A binder for this site faced a mixed surface, where aromatic and aliphatic side chains, mostly on helices, lay among charged ones. Covering nonpolar groups releases water, but burying a charge is costly unless it finds a partner. The target was a reverse transcriptase zinc-binding domain-containing protein from the Solanaceae, and the binder was an 85-residue miniprotein. All structures and binding outcomes here were predicted by computation, not measured.

Target sequence: MAKWGVTKNLTCPLCQEEDENIEHLFFTCKFIAGIWNKLLAWQGVQHTGMKWHEEVQWAIKYMKGRNSIAQVYRMCLAGTIYHVWIERNCRIFQTKQRSEEFMIRHIIREIHGIGSQQWRIGNRLQQLNNYP

Starting binder sequence: DNEEIAEEFLEALERLLRRLKSSDFVTPEDVVEFYGLEYQLDRVLASGDDSDDTDEFFDRLEDLAAEFFEVFEEQMQRIRERRRQ

The two are predicted to dock like this:
């Protein structure tokens, strides 16, 4: 089978190895999986490597509610999706790139900033101070 | 002020959900839009006081997020069913 018949293999600007599409970006792309899996580990969440529909189904089952654990999880998820999209666009339209580690630390720093303004999650975030 | 901005983001989330409920499916782009709005709302709410009004915004956000998950799951199940047929 010749590779010439695959005209939609536009390279993902984040990992530069596979076709870009939303299902790739969330969360099978190795660049994004690296970020998301470390944020999950930071939170003490026990799974890794899930596709986005599986991740959402897991979240519906285990991370519903107003408790601080669920709120931090949802903030990490939202922050990852938001910043991944911004980074993808920045790489396409600008030459600047942020590393995986920079993005992880940036997301965590923003979440801590949120926690300093909201007591509900501040106590949970103090328990999570261990991202190296 | 932050409360006016937060209300604008909440209303945008509500409009997105109404559109998705009337649509045949949720696209990956809709997922990105929803969580982008949610994240920006979280940042706006964090810059305010921990007040009864702030609590009300978080309660509304949590309800919208739960509703989005349910709409998303239903739509993905319908897509999987159609692909099997």
């Amino acid at each position: 089978m010749a590779k010439w018949g695959v005209t939609k293999n536009l390279t993902c600007p984040l990992c530069q190895e596979e076709d870009e599409n939303i299902e790739h970006l969330f969360f099978t792309c190795k660049f994004i999986a690296g970020i998301w899996n470390k944020l999950l580990a930071w939170q003490g969440v026990q799974h890794t490597g899930m596709k986005w529909h599986e991740e959402v189904q897991w979240a519906i089952k285990y991370m519903k509610g107003r408790n601080s654990i669920a709120q931090v999880y949802r903030m990490c998820l939202a922050g990852t999706i938001y910043h991944v999209w911004i980074e993808r666009n920045c790489r396409i339209f600008q030459t600047k790139q942020r590393s995986e580690e920079f993005m992880i630390r940036h997301i965590i720093r923003e979440i801590h900033g949120i926690g300093s303004q909201q007591w509900r999650i501040g106590n949970r975030l103090q328990q999570l101070n261990n991202y190296p | 002020d932050n409360e006016e901005i937060a209300e604008e983001f909440l209303e945008a989330l509500e409009r997105l959900l109404r559109r998705l409920k009337s649509s045949d499916f949720v696209t990956p782009e809709d997922v990105v839009e929803f969580y982008g709005l949610e994240y920006q709302l979280d940042r706006v709410l964090a810059s305010g006081d921990d007040s009864d009004d702030t609590d009300e915004f978080f309660d509304r956000l949590e309800d919208l997020a739960a509703e989005f998950f349910e709409v998303f799951e239903e739509q993905m199940q319908r897509i999987r069913e159609r692909r099997r047929q």

Each mutant was built from and compared with the parent sequence, meaning the best design up to that point. Substitutions were always in the binder.

## Mutant 1

Lysine was put in place of Val32, which lay against the target's Trp85, and asparagine in place of Ala46, which had no steady contact. According to the model, the pair likely diminished binding. No reliable complex emerged, and the parent stayed. A charge may have suited the tryptophan contact poorly, though neither substitution was tested alone.

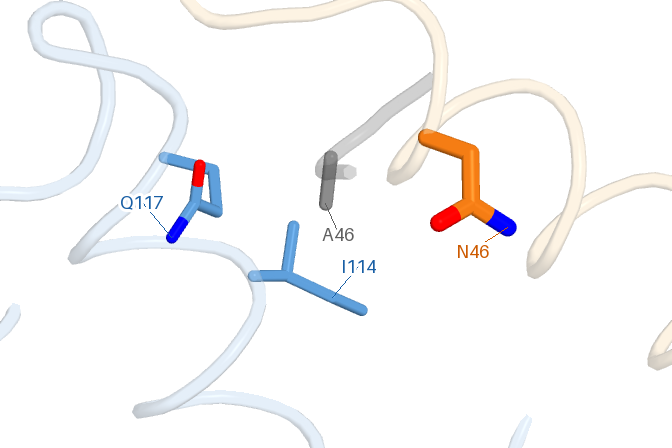
Asparagine in place of Ala46, overlaid on the parent's pose near target Ile114 and Gln117, with the old side chain gray, the new one orange and target residues blue. These views use one predicted model apiece and draw its polar contacts as dashes; the text follows the consensus of the predictions, so the two can differ.

## Mutant 2

Isoleucine went in place of Tyr39, which covered target Ala78 and Gly79 and hydrogen-bonded to Glu110, and valine in place of Phe69, which touched target Val56. Predicted affinity was reduced. The mutant could not be placed with confidence and was dropped. Shortening both aromatic side chains may have cost too much contact in this arrangement.

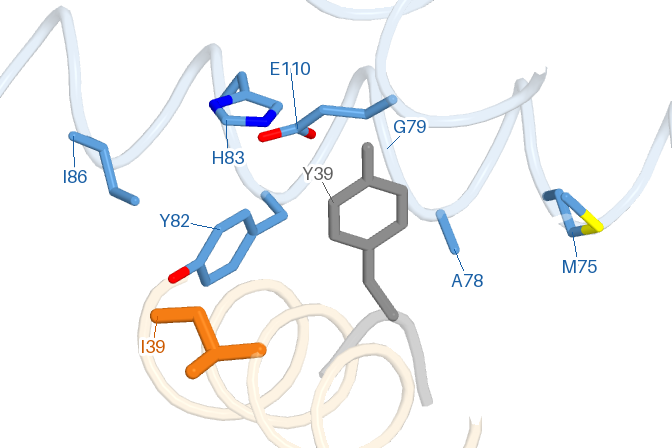
Isoleucine in place of Tyr39, overlaid on the parent's pose near target Ala78, Gly79 and Glu110.

## Mutant 3

This mutant had phenylalanine in place of Gln40 and proline in place of Ala65, both helical positions without steady target contacts. With these substitutions, modelled binding weakened. Docking became uncertain, and the parent was kept. Proline lacks the amide hydrogen that a helix needs, so it may have distorted the binder's third helix.

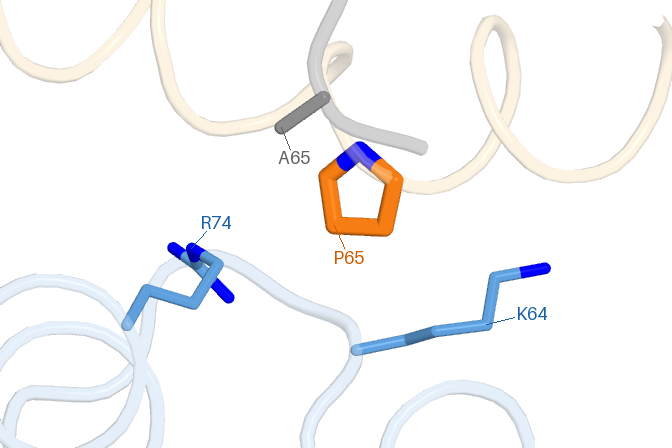
Proline in place of Ala65, overlaid on the parent's pose near target Lys64 and Arg74.

## Mutant 4

Glutamate was put in place of Asp42, which grazed target Met75, and glutamine in place of Arg43, which grazed target Ile114. The mutant gained greatly in predicted affinity and became the parent sequence.

Glu42 lay against the target's Arg74 and Met75 and formed a salt bridge with the arginine. Gln43 settled on target Ile114, and binder Val31 picked up target Ile22. Glutamate's extra methylene probably brought its charge within reach, while glutamine spared a nonpolar neighbour a charge. Their shares of the gain could not be separated.

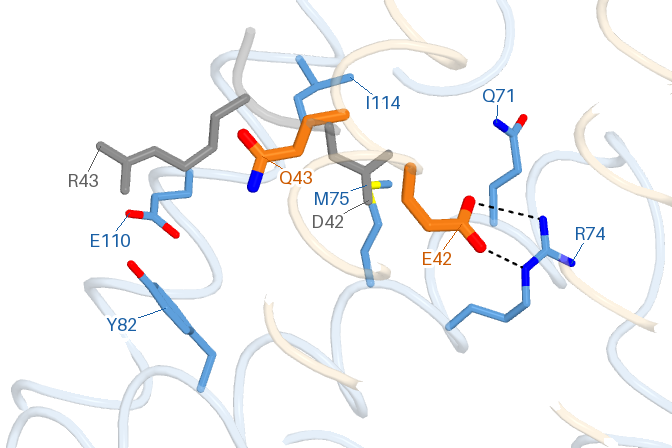
Glutamate in place of Asp42 and glutamine in place of Arg43, with target Arg74, Met75 and Ile114.

## Mutant 5

Lysine went in place of Tyr35, which rested on target Ala78 and Ile81, and methionine in place of Tyr39. The latter tyrosine now touched the target's Met75, Ala78, Gly79 and Tyr82, besides bonding to Glu110. The model estimated that binding fell sharply. It found no dependable arrangement, and the mutant was discarded. The two rings, a helical turn apart, may have jointly supported the parent's fit.

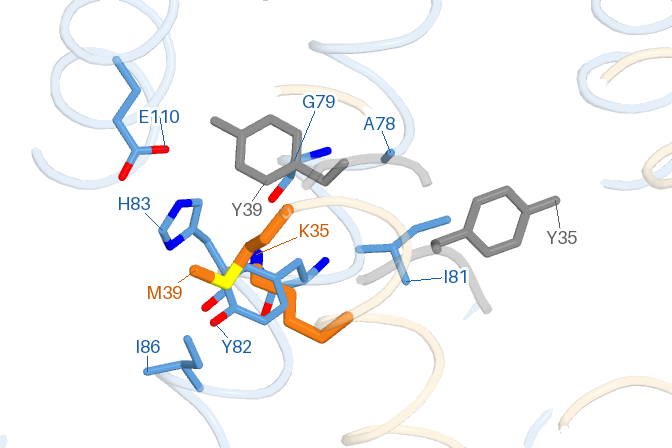
Lysine in place of Tyr35 and methionine in place of Tyr39, overlaid on the parent's pose near target Ala78, Ile81 and Glu110.

## Mutant 6

Aspartate was put in place of Pro28, which nestled among target Trp4, Ile22, Leu25 and Trp85. Valine went in place of Phe69, which by now touched target His53, Val56, Gln57 and Ile60. Computed affinity decreased greatly relative to the parent, which was retained. No convincing complex formed. Two largely nonpolar contacts had been altered at once, and either or both could have been responsible.

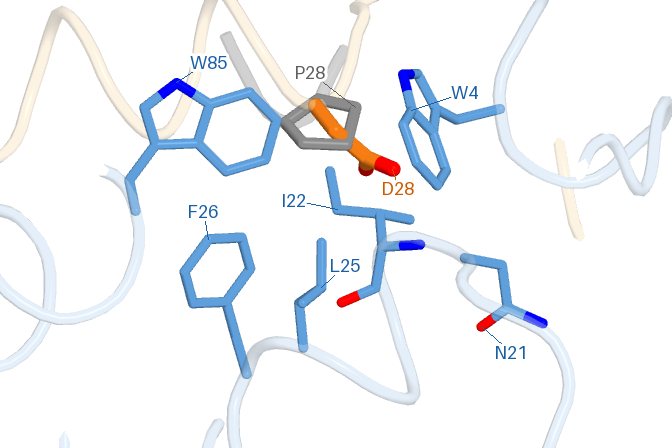
Aspartate in place of Pro28, overlaid on the parent's pose near target Trp4, Ile22, Leu25 and Trp85.

## Mutant 7

Methionines went in place of Pro28 and Glu29, both touching target Trp85. Isoleucine went in place of Phe69, beside target Val56, and asparagine in place of Arg83, which formed a salt bridge with target Glu23. By the model's account, these substitutions likely weakened binding severely. The mutant had no well-defined position and was dropped. Packing and a charge pair had changed together, obscuring the cause.

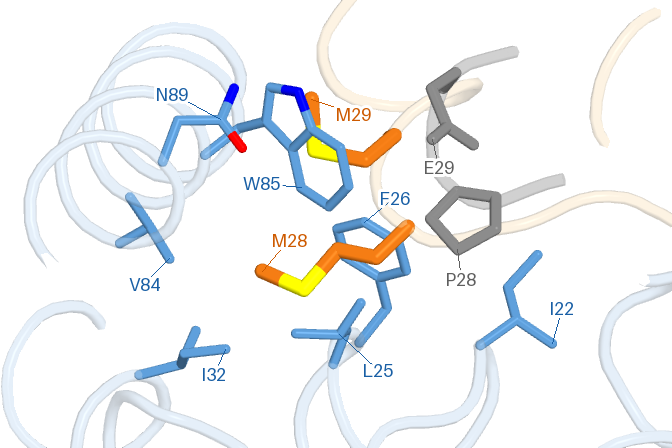
Methionines in place of Pro28 and Glu29, overlaid on the parent's pose near target Ile22, Leu25 and Trp85.

## Mutant 8

This mutant carried methionine in place of Val32, against target Trp85, and tyrosine in place of Gly48, a loop residue with no lasting contact. Predicted affinity was much reduced. The complex was unresolved, and the parent stayed. Methionine may have crowded the tryptophan, or the loop may have needed glycine's backbone freedom.

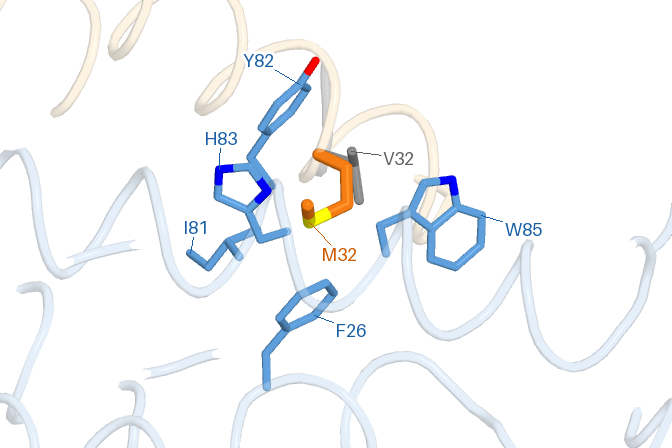
Methionine in place of Val32, overlaid on the parent's pose near target Ile81, Tyr82 and Trp85.

## Mutant 9

Aspartate again went in place of Pro28, beside target Trp4, Ile22, Leu25 and Trp85. Aspartate also went in place of Glu62, which touched target Lys64 and hydrogen-bonded to the backbone of Gly65. With this pair, modelled binding improved, and the mutant became the parent.

Asp28 gave up target Trp4 but kept the other neighbours and hydrogen-bonded to the backbone of Ile22, which plausibly offset the cost of its charge. Asp62 preserved the glutamate's contacts. The backbone of binder Ala46 also bonded to target Gln118, and binder Phe58 met target Gly65. Aspartate at 28 was thus unlikely to explain mutant 6 by itself.

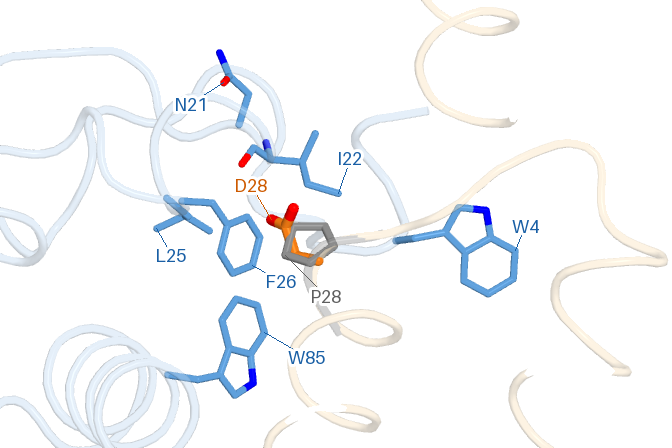
Aspartate in place of Pro28, with target Trp4, Ile22, Leu25 and Trp85.

## Mutant 10

Lysine in place of Tyr35 and methionine in place of Tyr39 were tried on the new parent. Tyr35 now touched target Trp52 as well as Ala78 and Ile81, while Tyr39 still bonded to target Glu110. The mutant lost much of its predicted affinity and was set aside. As in mutant 5, no trustworthy complex appeared, suggesting that this parent also could not spare both rings.

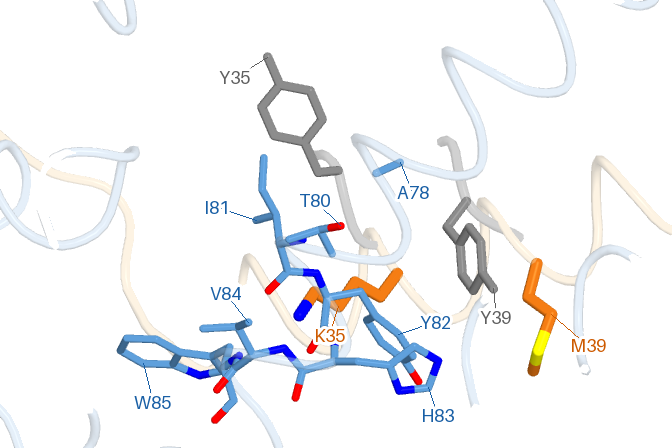
Lysine in place of Tyr35 and methionine in place of Tyr39, overlaid on the parent's pose near target Ala78, Ile81 and Tyr82.

## Mutant 11

Isoleucine went in place of Val26, a loop residue that brushed target Ile22, and lysine in place of Tyr35. The model estimated a steep decline in binding. It could not settle on a complex, and the parent was kept. Had lysine stayed where the tyrosine sat, it would have faced the target's nonpolar Trp52, Ala78 and Ile81 with no obvious countercharge.

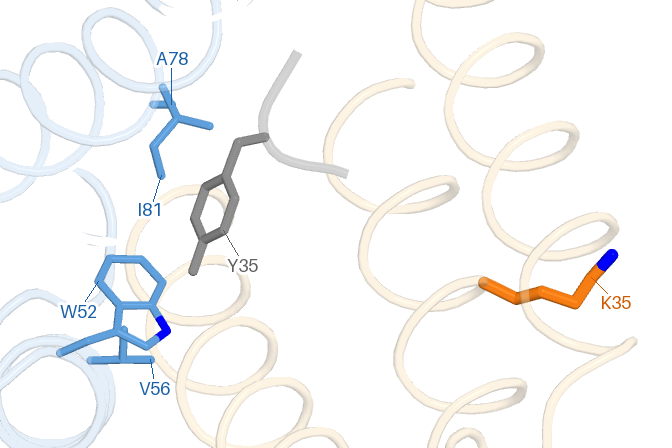
Lysine in place of Tyr35, overlaid on the parent's pose near target Trp52, Ala78 and Ile81.

## Mutant 12

Glycine was put in place of Val32, against target Trp85, and methionine in place of Tyr39, the partner of target Glu110. Computed affinity decreased relative to the parent, which stayed.

The binder docked differently. Gly32 only skimmed target Tyr82, while Met39 lay on target Met75, Glu110, Ile111 and Ile114. Methionine suited those mostly nonpolar neighbours but could not replace the tyrosine's hydrogen bond, and nothing else in this mutant apparently made up for it.

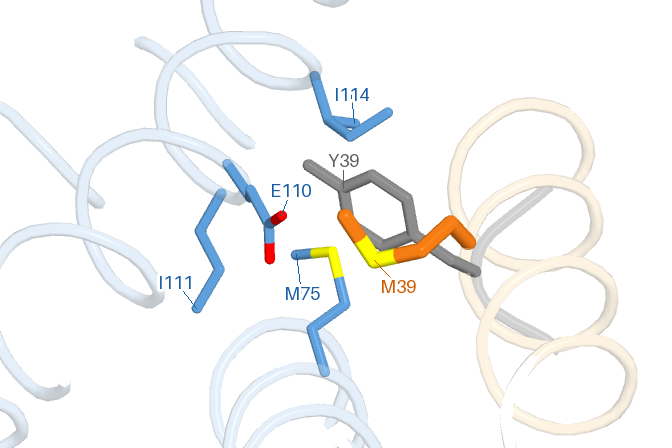
Methionine in place of Tyr39, with the parent overlaid on the new pose near target Met75, Glu110, Ile111 and Ile114.

## Mutant 13

Leucines went in place of Tyr35 and Tyr39, which together covered the target helix around Ala78. The model indicated that binding was likely much diminished. No credible docking resulted, and the mutant was dropped. Nonpolar character was evidently not enough, perhaps because leucine lacks tyrosine's reach and hydroxyl group.

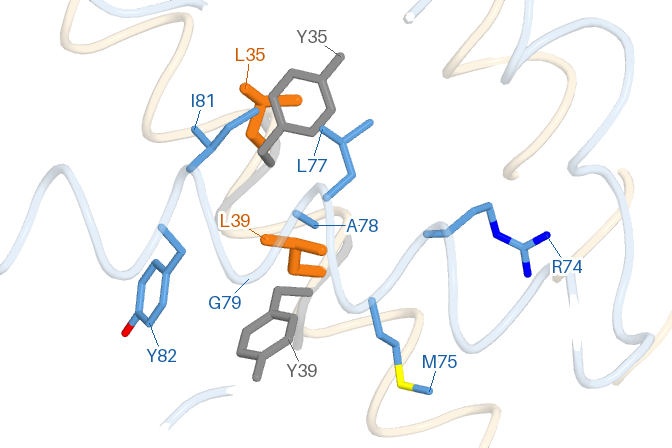
Leucines in place of Tyr35 and Tyr39, overlaid on the parent's pose near target Ala78, Gly79 and Ile81.

## Mutant 14

Glutamine went in place of Ala66, which brushed target Ile60, and lysine in place of Glu73, which touched target His53. Predicted affinity was essentially unchanged, so the parent stayed. Gln66 reached target Lys64 and hydrogen-bonded to the backbone of Gly65, while Lys73 lay on target Ile60. The new contacts seemed only to balance those given up.

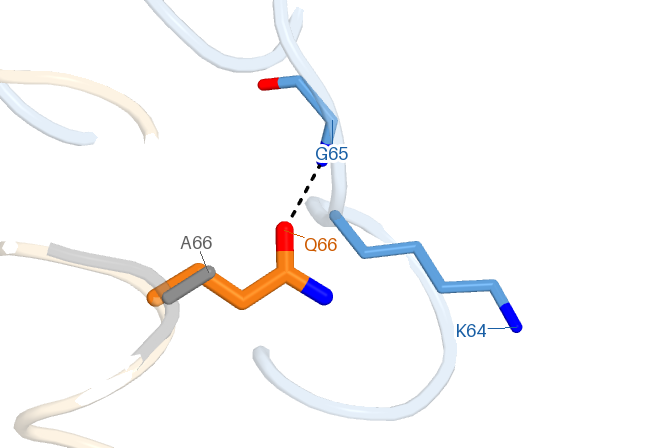
Glutamine in place of Ala66, with the parent overlaid on the new pose near target Lys64 and Gly65.

## Mutant 15

Leucine was put in place of Phe9, a first-helix residue with no steady target contact, and lysine in place of Tyr35, on target Trp52, Ala78 and Ile81. With these substitutions, modelled binding improved, and the mutant became the parent.

The binder shifted, letting Lys35 lie along target Gly79 and Tyr82 and form a salt bridge with Glu110. Binder Asp28 traded packing on target Ile22 and Trp85 for packing on Ile86 and a hydrogen bond to Trp85. Binder Val26 met that tryptophan as Glu29 left it.

Lysine at 35 had accompanied large predicted losses in mutants 5, 10 and 11, but here it had a countercharge. Leu9 remained off the interface. It may have eased the shift by altering the binder's own packing, although the contacts did not show how.

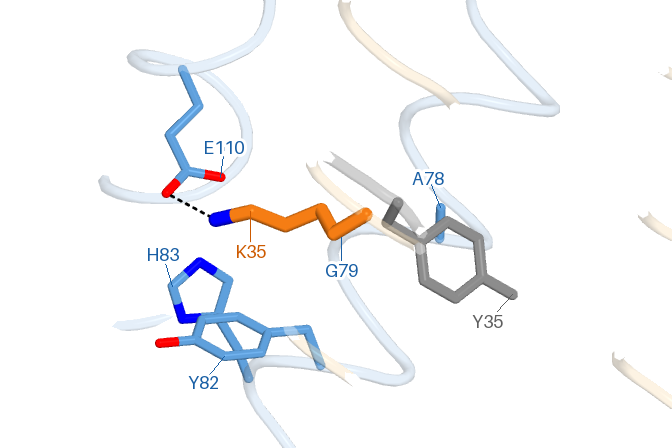
Lysine in place of Tyr35, with the parent overlaid on the new pose near target Gly79, Tyr82 and Glu110.

## Mutant 16

Isoleucine went in place of Val26, on target Trp85, and glycine in place of Val32, now on target Tyr82. Methionines went in place of Glu38, which touched target Arg74 and Ala78, and Tyr39, which touched target Met75 and Ile114 and bonded to Glu110. The mutant gained predicted affinity and became the parent.

Ile26 kept the tryptophan contact, and Gly32 only grazed the target's tyrosine. Met38 covered target Ala78, and Met39 covered target Met75 and Ile114. Binder Lys35 added target Ala78, binder Ile79 reached target Trp85, and binder Arg83 bonded to the backbone of target Asn9.

Mutant 12 had shared the substitutions at 32 and 39. The difference may have been that Lys35 now satisfied target Glu110, making the hydroxyl of Tyr39 dispensable. No single substitution could be credited.

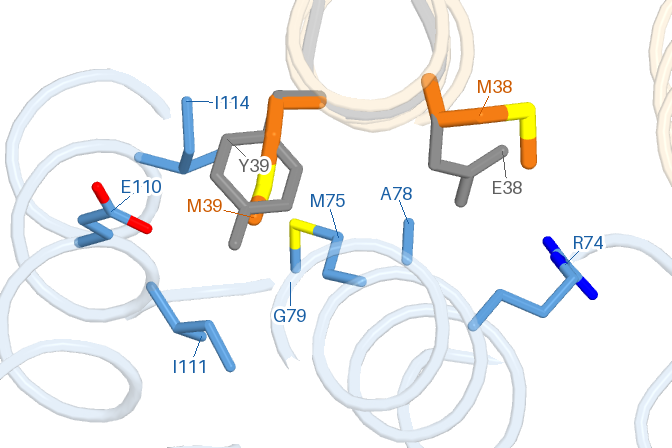
Methionines in place of Glu38 and Tyr39, with target Met75, Ala78 and Ile114.

## Mutant 17

Valine went in place of Phe69, now among target Trp52, Val56, Leu77 and Ile81, and tyrosine in place of Arg80, which bonded to the backbone of target Glu20. The model estimated little change in binding, and the parent was retained.

Val69 kept only target Trp52 and Val56, while Tyr80 lay on target Glu20 and Asn21. Binder Glu73 gained target His53, and Lys35 lost target Ala78. Valine was tolerated here, unlike in mutants 2 and 6, perhaps because of the shifted interface or compensation from Tyr80.

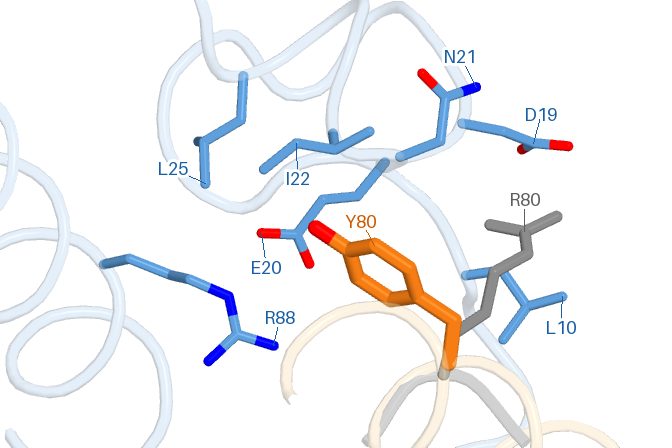
Tyrosine in place of Arg80, with target Asp19, Glu20 and Asn21.

## Mutant 18

Lysine went in place of Phe58, which rested on target Gly65, Arg66 and Gln71, and histidine in place of Arg83. That arginine met the target's Asn9 backbone and Leu10 and paired with Glu20, although it lay near Arg88. Computed affinity decreased greatly relative to the parent, which stayed.

Lys58 kept only target Arg66 and brought its charge close to target Arg120. His83 touched and hydrogen-bonded to target Gly5 but made no salt bridge. Binder Ser51 lost its backbone bond to target Arg66, and Lys35 left target Ala78. Repulsion and the lost charge pair were both plausible causes.

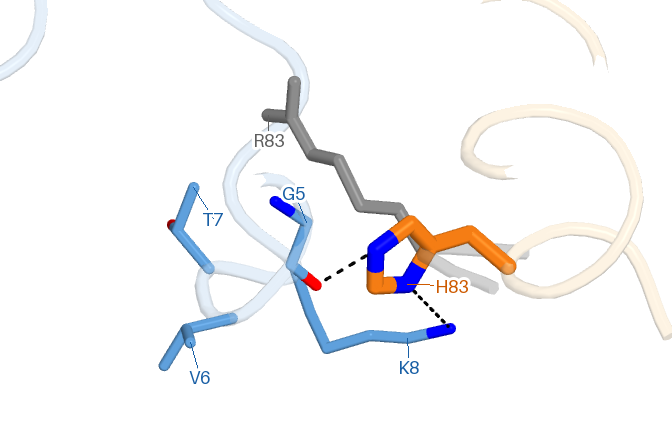
Histidine in place of Arg83, with the parent overlaid on the new pose near target Gly5, Val6, Thr7 and Lys8.

## Mutant 19

Valine went in place of Phe72, which sat among target Ile22, Phe26, Trp52, Ile81 and Trp85, and tyrosine in place of Glu73, which touched target Ile22. According to the model, the pair likely diminished binding greatly, so the parent was kept.

Val72 only skimmed target Ile22 and Trp85. Tyr73 spread over target Ile22, Glu23, Trp52 and His53 and hydrogen-bonded to Glu23, while binder Lys35 and Ile79 lost target Ala78 and Trp85, respectively. The tyrosine's new contacts probably could not repay the emptying of an aromatic pocket.

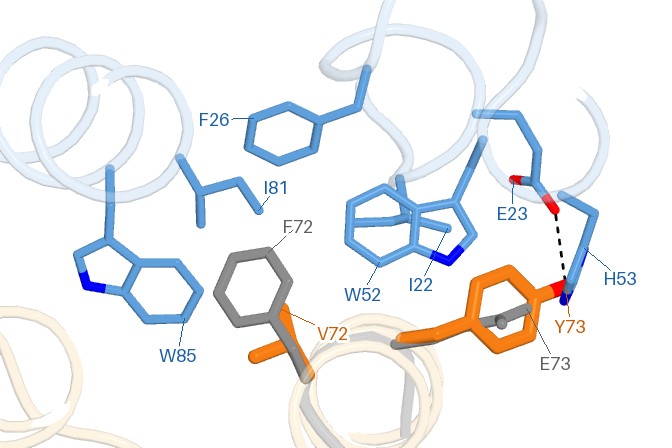
Valine in place of Phe72 and tyrosine in place of Glu73, with target Ile22, Phe26, Trp52 and Trp85.

## What the target favored

The best design was mutant 16, which carried forward the substitutions of mutants 4, 9 and 15. Its predicted binding was far better than that of the starting binder, and its interface was modelled with confidence.

Final binder sequence: DNEEIAEELLEALERLLRRLKSSDFITDEDVGEFKGLMMQLEQVLASGDDSDDTDEFFDRLDDLAAEFFEVFEEQMQRIRERRRQ

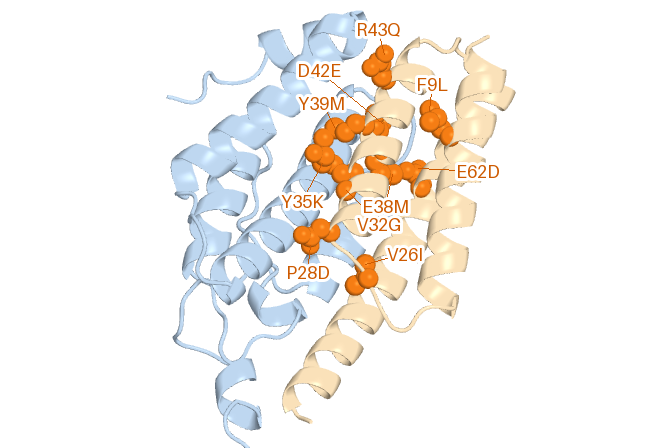
The final complex, with the target pale blue, the binder pale orange and side chains that differ from the start as orange spheres.

The predictions favored a nonpolar centre supplied by the binder's second and third helices. Position 72 appeared to need a large aromatic side chain for the pocket lined by target Phe26, Trp52 and Trp85, whereas position 69 could accept a smaller hydrophobic one in at least one setting. Methionines at 38 and 39 suited target Met75, Ala78 and Ile114, and binder Ile26, Val31, Met76 and Ile79 gathered around target Trp85.

Around that centre, the predictions favored polar groups with definite partners. Binder Lys35 paired with target Glu110, binder Glu42 and Asp62 with target Arg74, binder Asp50 and Asp55 with target Arg66, and binder Arg83 with target Glu20. Binder Asp28 hydrogen-bonded to target Trp85 and Asn89, and binder Gln43 to target Gln117.

The changes to avoid, though inferred from combined substitutions, were a small side chain at 72, a positive charge at 58, loss of the arginine at 83 and proline within the third helix. The predictions also disfavored removing Tyr39 before another side chain had paired with target Glu110.